Biochemist: The target is an exonuclease domain-containing protein from Virgibacillus, possibly just one domain of it: MFVSIDFETANEKRSSPCAVGIVIANETDIIDEYYSLIHPLAEFRSMNINIHGITPKQVEDAPTFAELWPKLYQYLSRM

The starting binder is a nanobody: EVQLVESGGGLVQAGGSLRLSCAASGFSISNYNATWYRQAPGKEREWVAAITSKSDPDYADSVKGRFTISRDNSKNTVYLQMNSLKPEDTAVYYCNVRAVRYGRIGDSYWGQGTQVTVSS

This is the structural model for those sequences.
Amino acid sequence: MFVSIDFETANEKRSSPCAVGIVIANETDIIDEYYSLIHPLAEFRSMNINIHGITPKQVEDAPTFAELWPKLYQYLSRM
Amino acid sequence: EVQLVESGGGLVQAGGSLRLSCAASGFSISNYNATWYRQAPGKEREWVAAITSKSDPDYADSVKGRFTISRDNSKNTVYLQMNSLKPEDTAVYYCNVRAVRYGRIGDSYWGQGTQVTVSS
Repeated sequence: MFVSIDFETANEKRSSPCAVGIVIANETDIIDEYYSLIHPLAEFRSMNINIHGITPKQVEDAPTFAELWPKLYQYLSRM
Repeated sequence: EVQLVESGGGLVQAGGSLRLSCAASGFSISNYNATWYRQAPGKEREWVAAITSKSDPDYADSVKGRFTISRDNSKNTVYLQMNSLKPEDTAVYYCNVRAVRYGRIGDSYWGQGTQVTVSS
């Protein structure tokens, strides 16, 4: 069993997440998948948007990382 | 069987207008976000305009007020209306659609691009 966690960032700083994806799998099956947009509370760089396609407008109503963390913690704790 | 096809590019004089289309077949775009990109020779690809699955648009600063992105889910198509065109808008324009990622990781598709050339 493995867990893959990937973030997209709004700019070059690791403190600027704008999306998170989680995949939980074993050798034969995808067990679960989770994805959420994140409000980064930071400026977006065009270079980052060029890579992932997430724009400031798309995250206006998204939870911040702090708001999302309790849900992520509960999700990962059941693993 | 899955296709994303851009059309509407061409040669136009500065100040003119073009409308690009990005038509999908083999899947429905209703649950996809769409982005138009462009790439000029010798330059990095850059985003131009994006629209969410709920039809909320966003624009790069260089095109705000001149370009309008829209979608028509009944025609399975995304559009880019390009007005007040400038020579610096000359590029190959690419359409990308990406599945909405609220609770599921989904696929992304690219078209092959359509050339836009703006002459003085």

Where is the site?

Structural biologist: It centres on target residues I49 to Q58, which form helices and a connecting loop, along with D61 and a strand around E33 to Y35. Numbering is sequential along each chain, not an antibody scheme. Every structure and binding effect here is computed, not measured.

Biochemist: Would N33->H in CDR1 with D58->E in CDR2 count as affinity maturation?

Structural biologist: Yes, predicted affinity improves. The starting nanobody cannot be placed reliably, but now H33 rests against target Q58, while E58 hydrogen-bonds to target T55 and the K57 backbone. Glutamate's extra methylene may supply the necessary reach, though either replacement could be responsible. This design becomes the current lead.

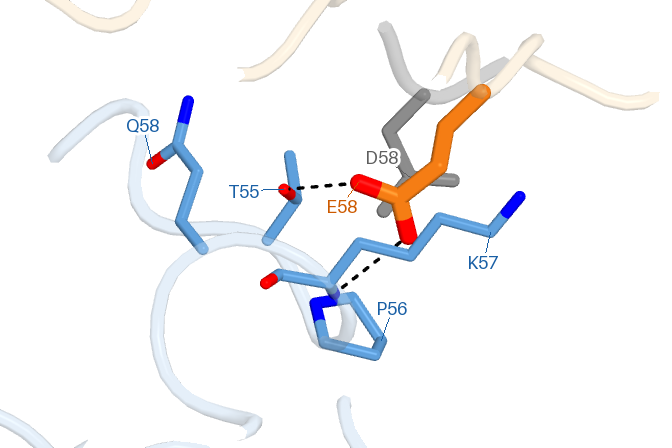
D58->E near target T55, K57 and Q58, with the old side chain gray, the new one orange and target residues blue. Dashes in these pictures mark polar contacts in a single prediction; a bond that most other predictions lack is treated as absent in the text.

Biochemist: True or false: with R101->N and I105->V in CDR3, it no longer binds as well as the current lead.

Structural biologist: False; predicted binding is about the same. Position 101 trades a glancing contact with target Y35 for others with S36 and L37. The shorter valine keeps isoleucine's contact with target E33 but loses Y35, apparently at little cost. Neither replacement is kept.

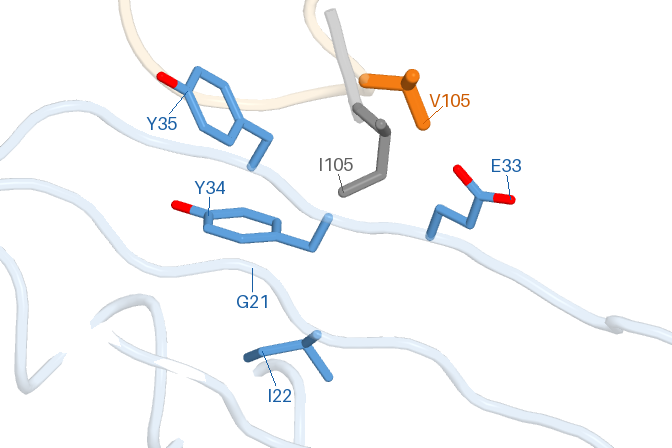
I105->V beside target E33, Y34 and Y35.

Biochemist: Assume E58->D and I105->L are introduced. Is binding predicted to drop?

Structural biologist: Yes, it is, and the placement becomes uncertain. Aspartate may fall short of target T55 and K57, which fits the earlier gain with glutamate. However, leucine also changes the branching of a side chain lying against target E33 and Y35.

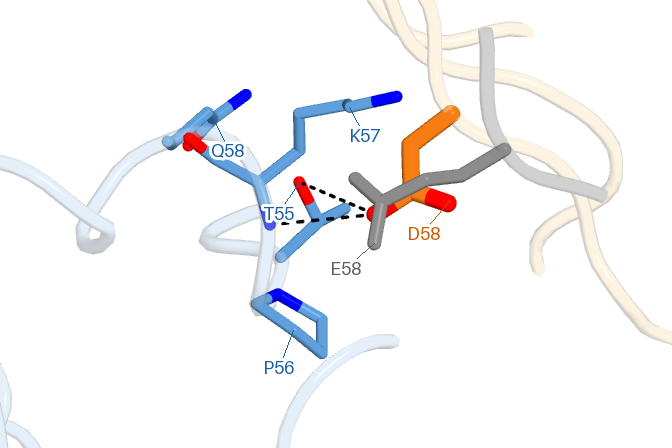
E58->D beside target T55 to Q58.

Biochemist: Do A50->L in CDR2 and R104->I in CDR3 strengthen or weaken the complex?

Structural biologist: They greatly weaken the modelled complex, leaving no dependable arrangement. In the current lead, A50 grazes target T55 and Q58, and R104 grazes target E33 and Y35. Leucine might crowd a tight space, but such faint contacts don't establish a cause.

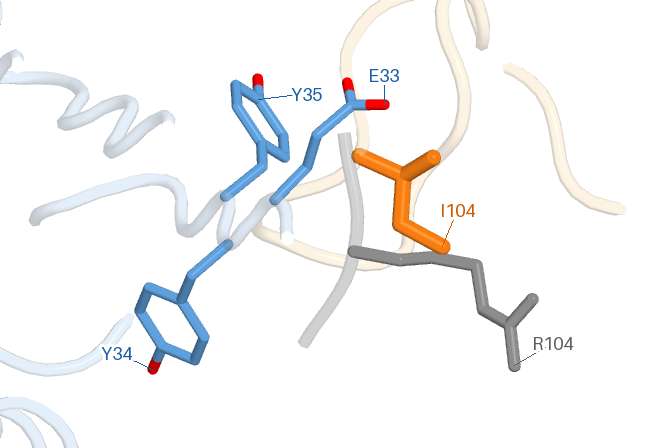
R104->I overlaid on the earlier pose, near target E33 and Y35.

Biochemist: I only have budget for improvements. Does H33->K with R98->Y qualify?

Structural biologist: It doesn't; predicted binding falls sharply, with no clear docking. H33 lies against target Q58, while R98, in CDR3, hydrogen-bonds to the target's H52 backbone and contacts I54. Lysine lacks histidine's flat ring, and rigid tyrosine may be unable to follow arginine's path to that backbone.

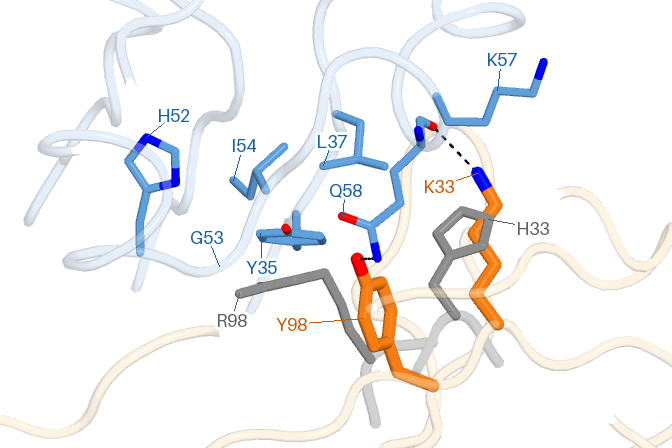
R98->Y and H33->K with target H52, I54 and Q58.

Biochemist: Would T52->R, Y102->L and I105->W mature affinity?

Structural biologist: No, they severely erode predicted affinity, and the binder has no settled position. Its T52 sits against target K57, where arginine would bring positive charges together. Its Y102 and I105 both lean on target Y35, so removing one ring and adding a larger one could also spoil the fit.

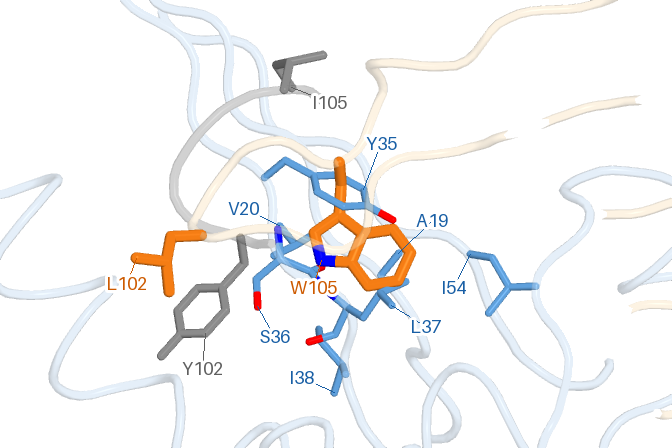
I105->W and Y102->L overlaid on the earlier pose, near target Y35 and L37.

Biochemist: True or false: with E58->K and R101->Y, it binds less well than the current lead.

Structural biologist: True, far less well in the prediction, which cannot place it reliably. Lysine cannot accept hydrogen bonds as E58 can from target T55 and the K57 backbone. Binder R101 only brushes target Y35, so I suspect the charge reversal, although it isn't isolated.

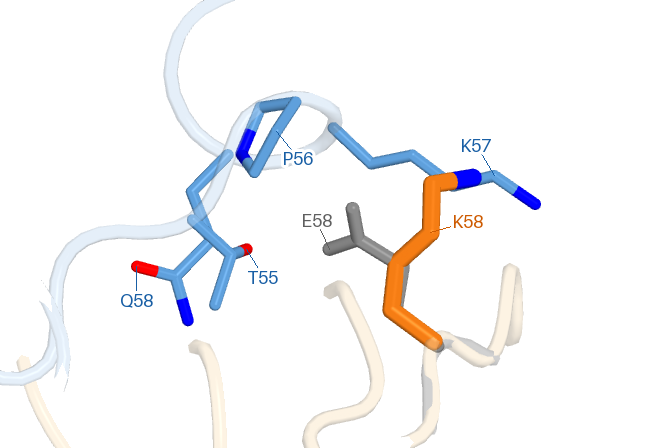
E58->K overlaid on the earlier pose, near target T55 and K57.

Biochemist: Suppose CDR3 receives N96->D, Y102->R and R104->N. Is binding expected to drop?

Structural biologist: No, it's predicted to rise substantially. D96 lightly touches target H52, where N96 has no steady partner. R102 swaps tyrosine's packing against target Y35 for a hydrogen bond to the E33 backbone, and N104 retains only a faint contact with target Y35.

Elsewhere, the binder's A34 backbone gains a hydrogen bond to target Q58, binder Y37 gains one to the target's H52 backbone, and binder T35 settles against target G53, while binder W47 loses its bond to target S46. The benefit may come from better seating of the whole face. All three replacements enter the current lead.

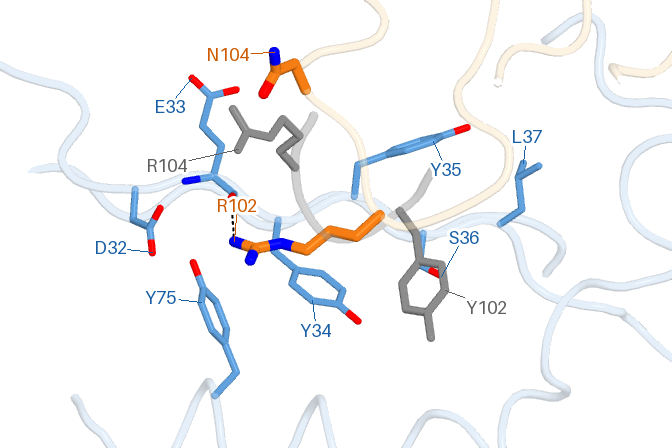
Y102->R and R104->N beside target E33, Y34 and Y35.

Biochemist: Do T35->S, I51->F and G103->F strengthen or weaken that complex?

Structural biologist: They weaken it markedly in the model, and its geometry becomes uncertain. Binder T35 hydrogen-bonds to target Q58 and the G53 backbone; serine keeps the hydroxyl but loses a methyl that may aid packing. Binder I51 and G103 just skim target Q58 and Y35, respectively, and may lack room for rings.

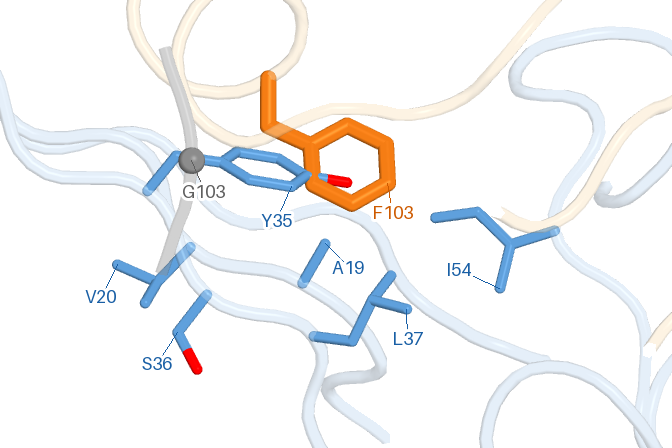
G103->F overlaid on the earlier pose, near target Y35 and L37.

Biochemist: Does a design with A34->Q, D56->W and E58->Q earn a place in my budget?

Structural biologist: No, computed binding goes far down, without a trustworthy pose. Tryptophan removes D56's salt bridge to target K57, though also its close approach to the like-charged target E60. Glutamine neutralises E58 beside that same lysine. Binder A34 bonds to target Q58 through its backbone, so a longer side chain may only add crowding.

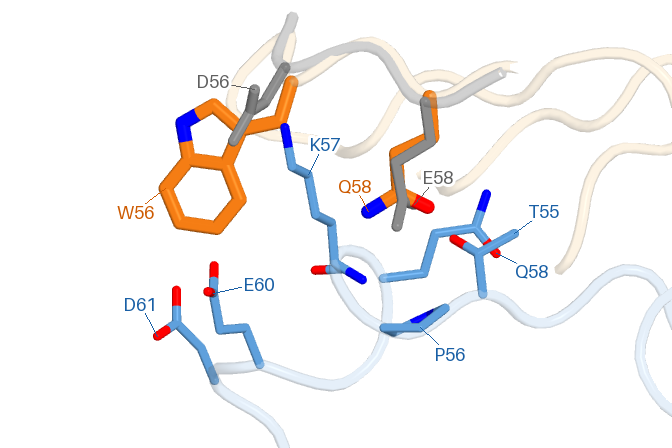
E58->Q and D56->W overlaid on the earlier pose, near target T55, K57 and E60.

Biochemist: Would R98->F with G103->W be affinity-maturing?

Structural biologist: No, predicted affinity declines. F98 still lies against target G53 and I54, but cannot make arginine's hydrogen bonds to target Q58 and the H52 and G53 backbones. W103 merely brushes target E33 and Y34, and binder R102 loses its bond to E33. Aromatic bulk seems a poor exchange for those polar contacts.

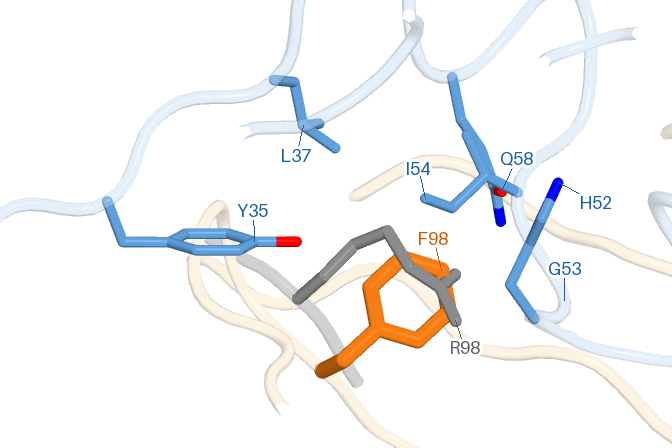
R98->F beside target H52, G53, I54 and Q58.

Biochemist: True or false: H33->S with G103->Y falls short of the current lead.

Structural biologist: True; it's predicted to bind much less well, with no convincing placement. H33 now both rests against target Q58 and hydrogen-bonds to its backbone, which serine may be too short to do. Tyrosine again puts a ring where glycine passes close to target Y35.

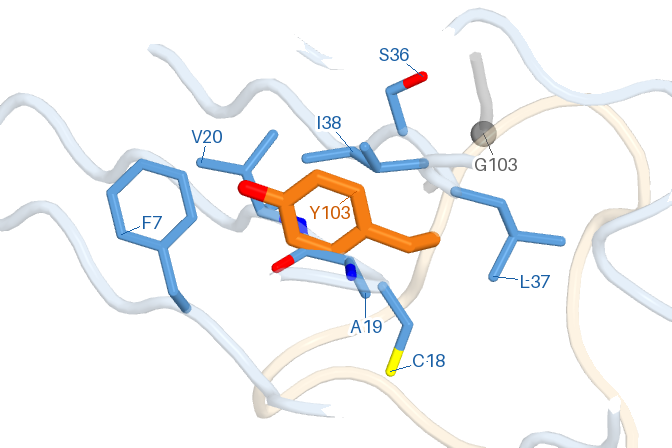
G103->Y overlaid on the earlier pose, near target S36 and L37.

Biochemist: Assume A34->S and I105->R go in. Does predicted binding drop?

Structural biologist: No, it's predicted to rise. S34 keeps alanine's backbone hydrogen bond to target Q58. I105 has no steady partner by this stage, whereas R105 lies against target E33, although binder R102 loses its bond there. Opposite charges may help, but no salt bridge appears, and serine could contribute too. Both join the current lead.

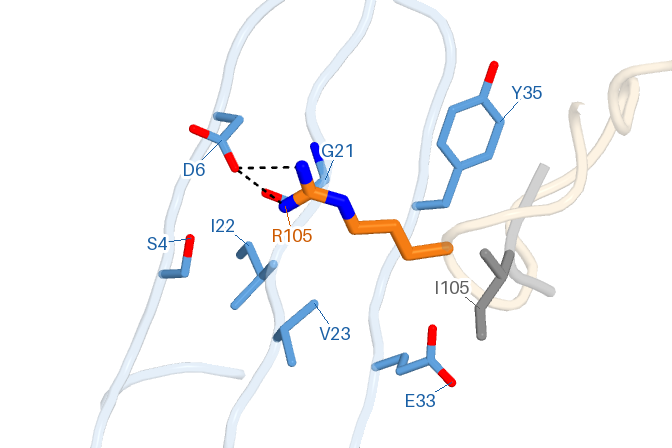
I105->R beside target E33 and Y35.

Biochemist: Do E58->Q and D96->H strengthen or weaken binding?

Structural biologist: They're expected to weaken it greatly, and the docking becomes unreliable. Both remove a negative charge. Glutamine matches glutamate's length but may accept weaker hydrogen bonds from target T55 and the K57 backbone. D96 hardly touches target H52, so its contacts explain little.

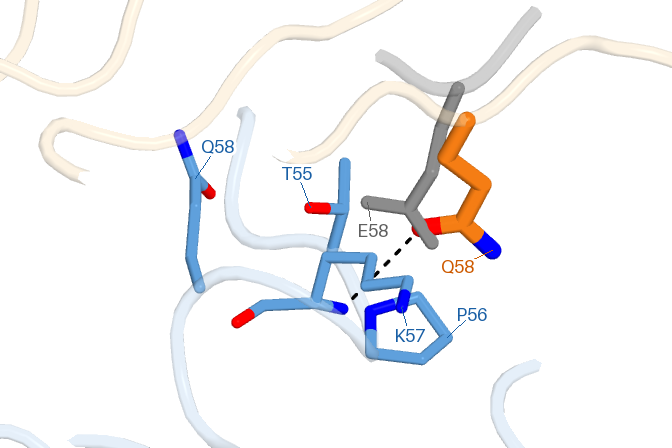
E58->Q beside target T55 to Q58.

Biochemist: Do D96->K, G103->K and R105->Y qualify for my budget?

Structural biologist: They don't; predicted binding drops steeply. K96 gains a hydrogen bond to the target's H52 backbone, but binder Y37 loses its own. G103's backbone-to-backbone bond with target Y35 disappears, as does R105's contact with target E33. Binder R98 also gives up target G53 for Y35. The new contacts apparently cannot repay the losses.

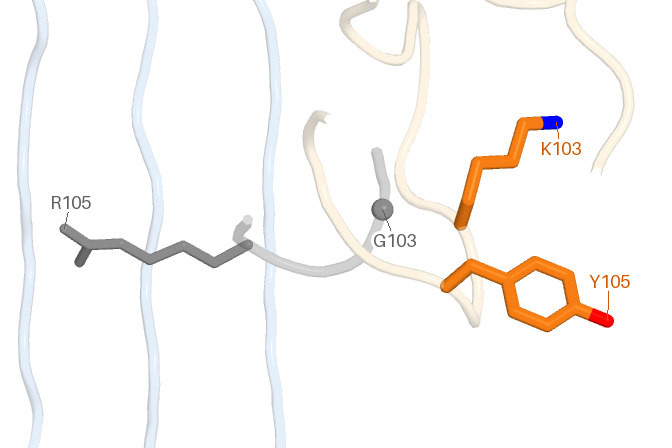
R105->Y and G103->K, with the old binder overlaid on the new pose and no target residue near enough to draw.

Biochemist: Would R98->L with G103->A mature affinity?

Structural biologist: No, modelled affinity erodes badly. Neither new residue holds a steady contact, so arginine's network around target G53 and glycine's bond to target Y35 are gone. The binder shifts, and its framework Y37 and R45 lose hydrogen bonds to the target backbone from N50 to H52. Even a methyl at 103 might distort CDR3, but losing arginine could be enough.

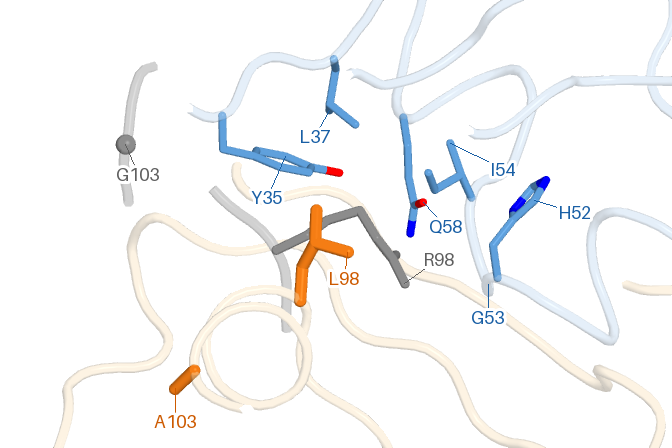
R98->L and G103->A with target Y35, H52, G53 and Q58.

Biochemist: Which design comes out best overall?

Structural biologist: The one carrying N33->H, A34->S, D58->E, N96->D, Y102->R, R104->N and I105->R. It's predicted to bind far better than the start, with moderate confidence in the interface: EVQLVESGGGLVQAGGSLRLSCAASGFSISNYHSTWYRQAPGKEREWVAAITSKSDPEYADSVKGRFTISRDNSKNTVYLQMNSLKPEDTAVYYCDVRAVRRGNRGDSYWGQGTQVTVSS

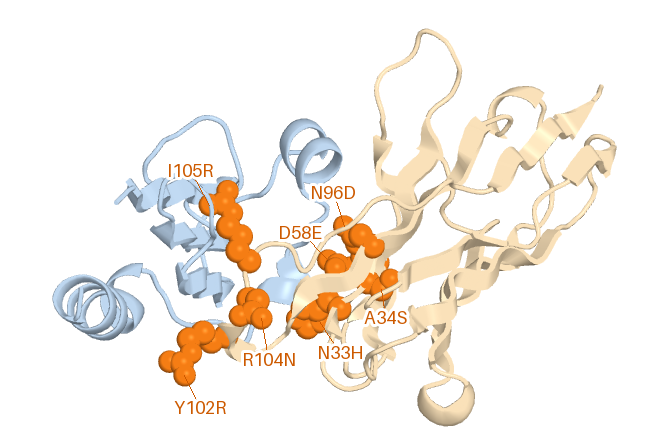
The final complex, with the target pale blue, the binder pale orange and side chains that differ from the start as orange spheres.

Biochemist: So what does this target want from a binder?

Structural biologist: The predictions favor hydrogen bonds to its exposed backbone from N50 to G53, supplied by binder T35, Y37, R45 and the long, polar R98. Binder H33, the S34 backbone and T35 engage target Q58. Binder position 58 favors glutamate, with both reach and charge for target T55 and K57, while binder K54 pairs with target D61.

Along the target strand, they favor glycine at binder 103, bonded to Y35, with arginines at 102 and 105 against target Y34 and E33.

They disfavor replacing binder R98 with hydrophobic or aromatic residues, enlarging G103, removing the acids at 58 and 96, or adding bulk at A50 and T52. Since every design combines replacements, each of those preferences remains an inference.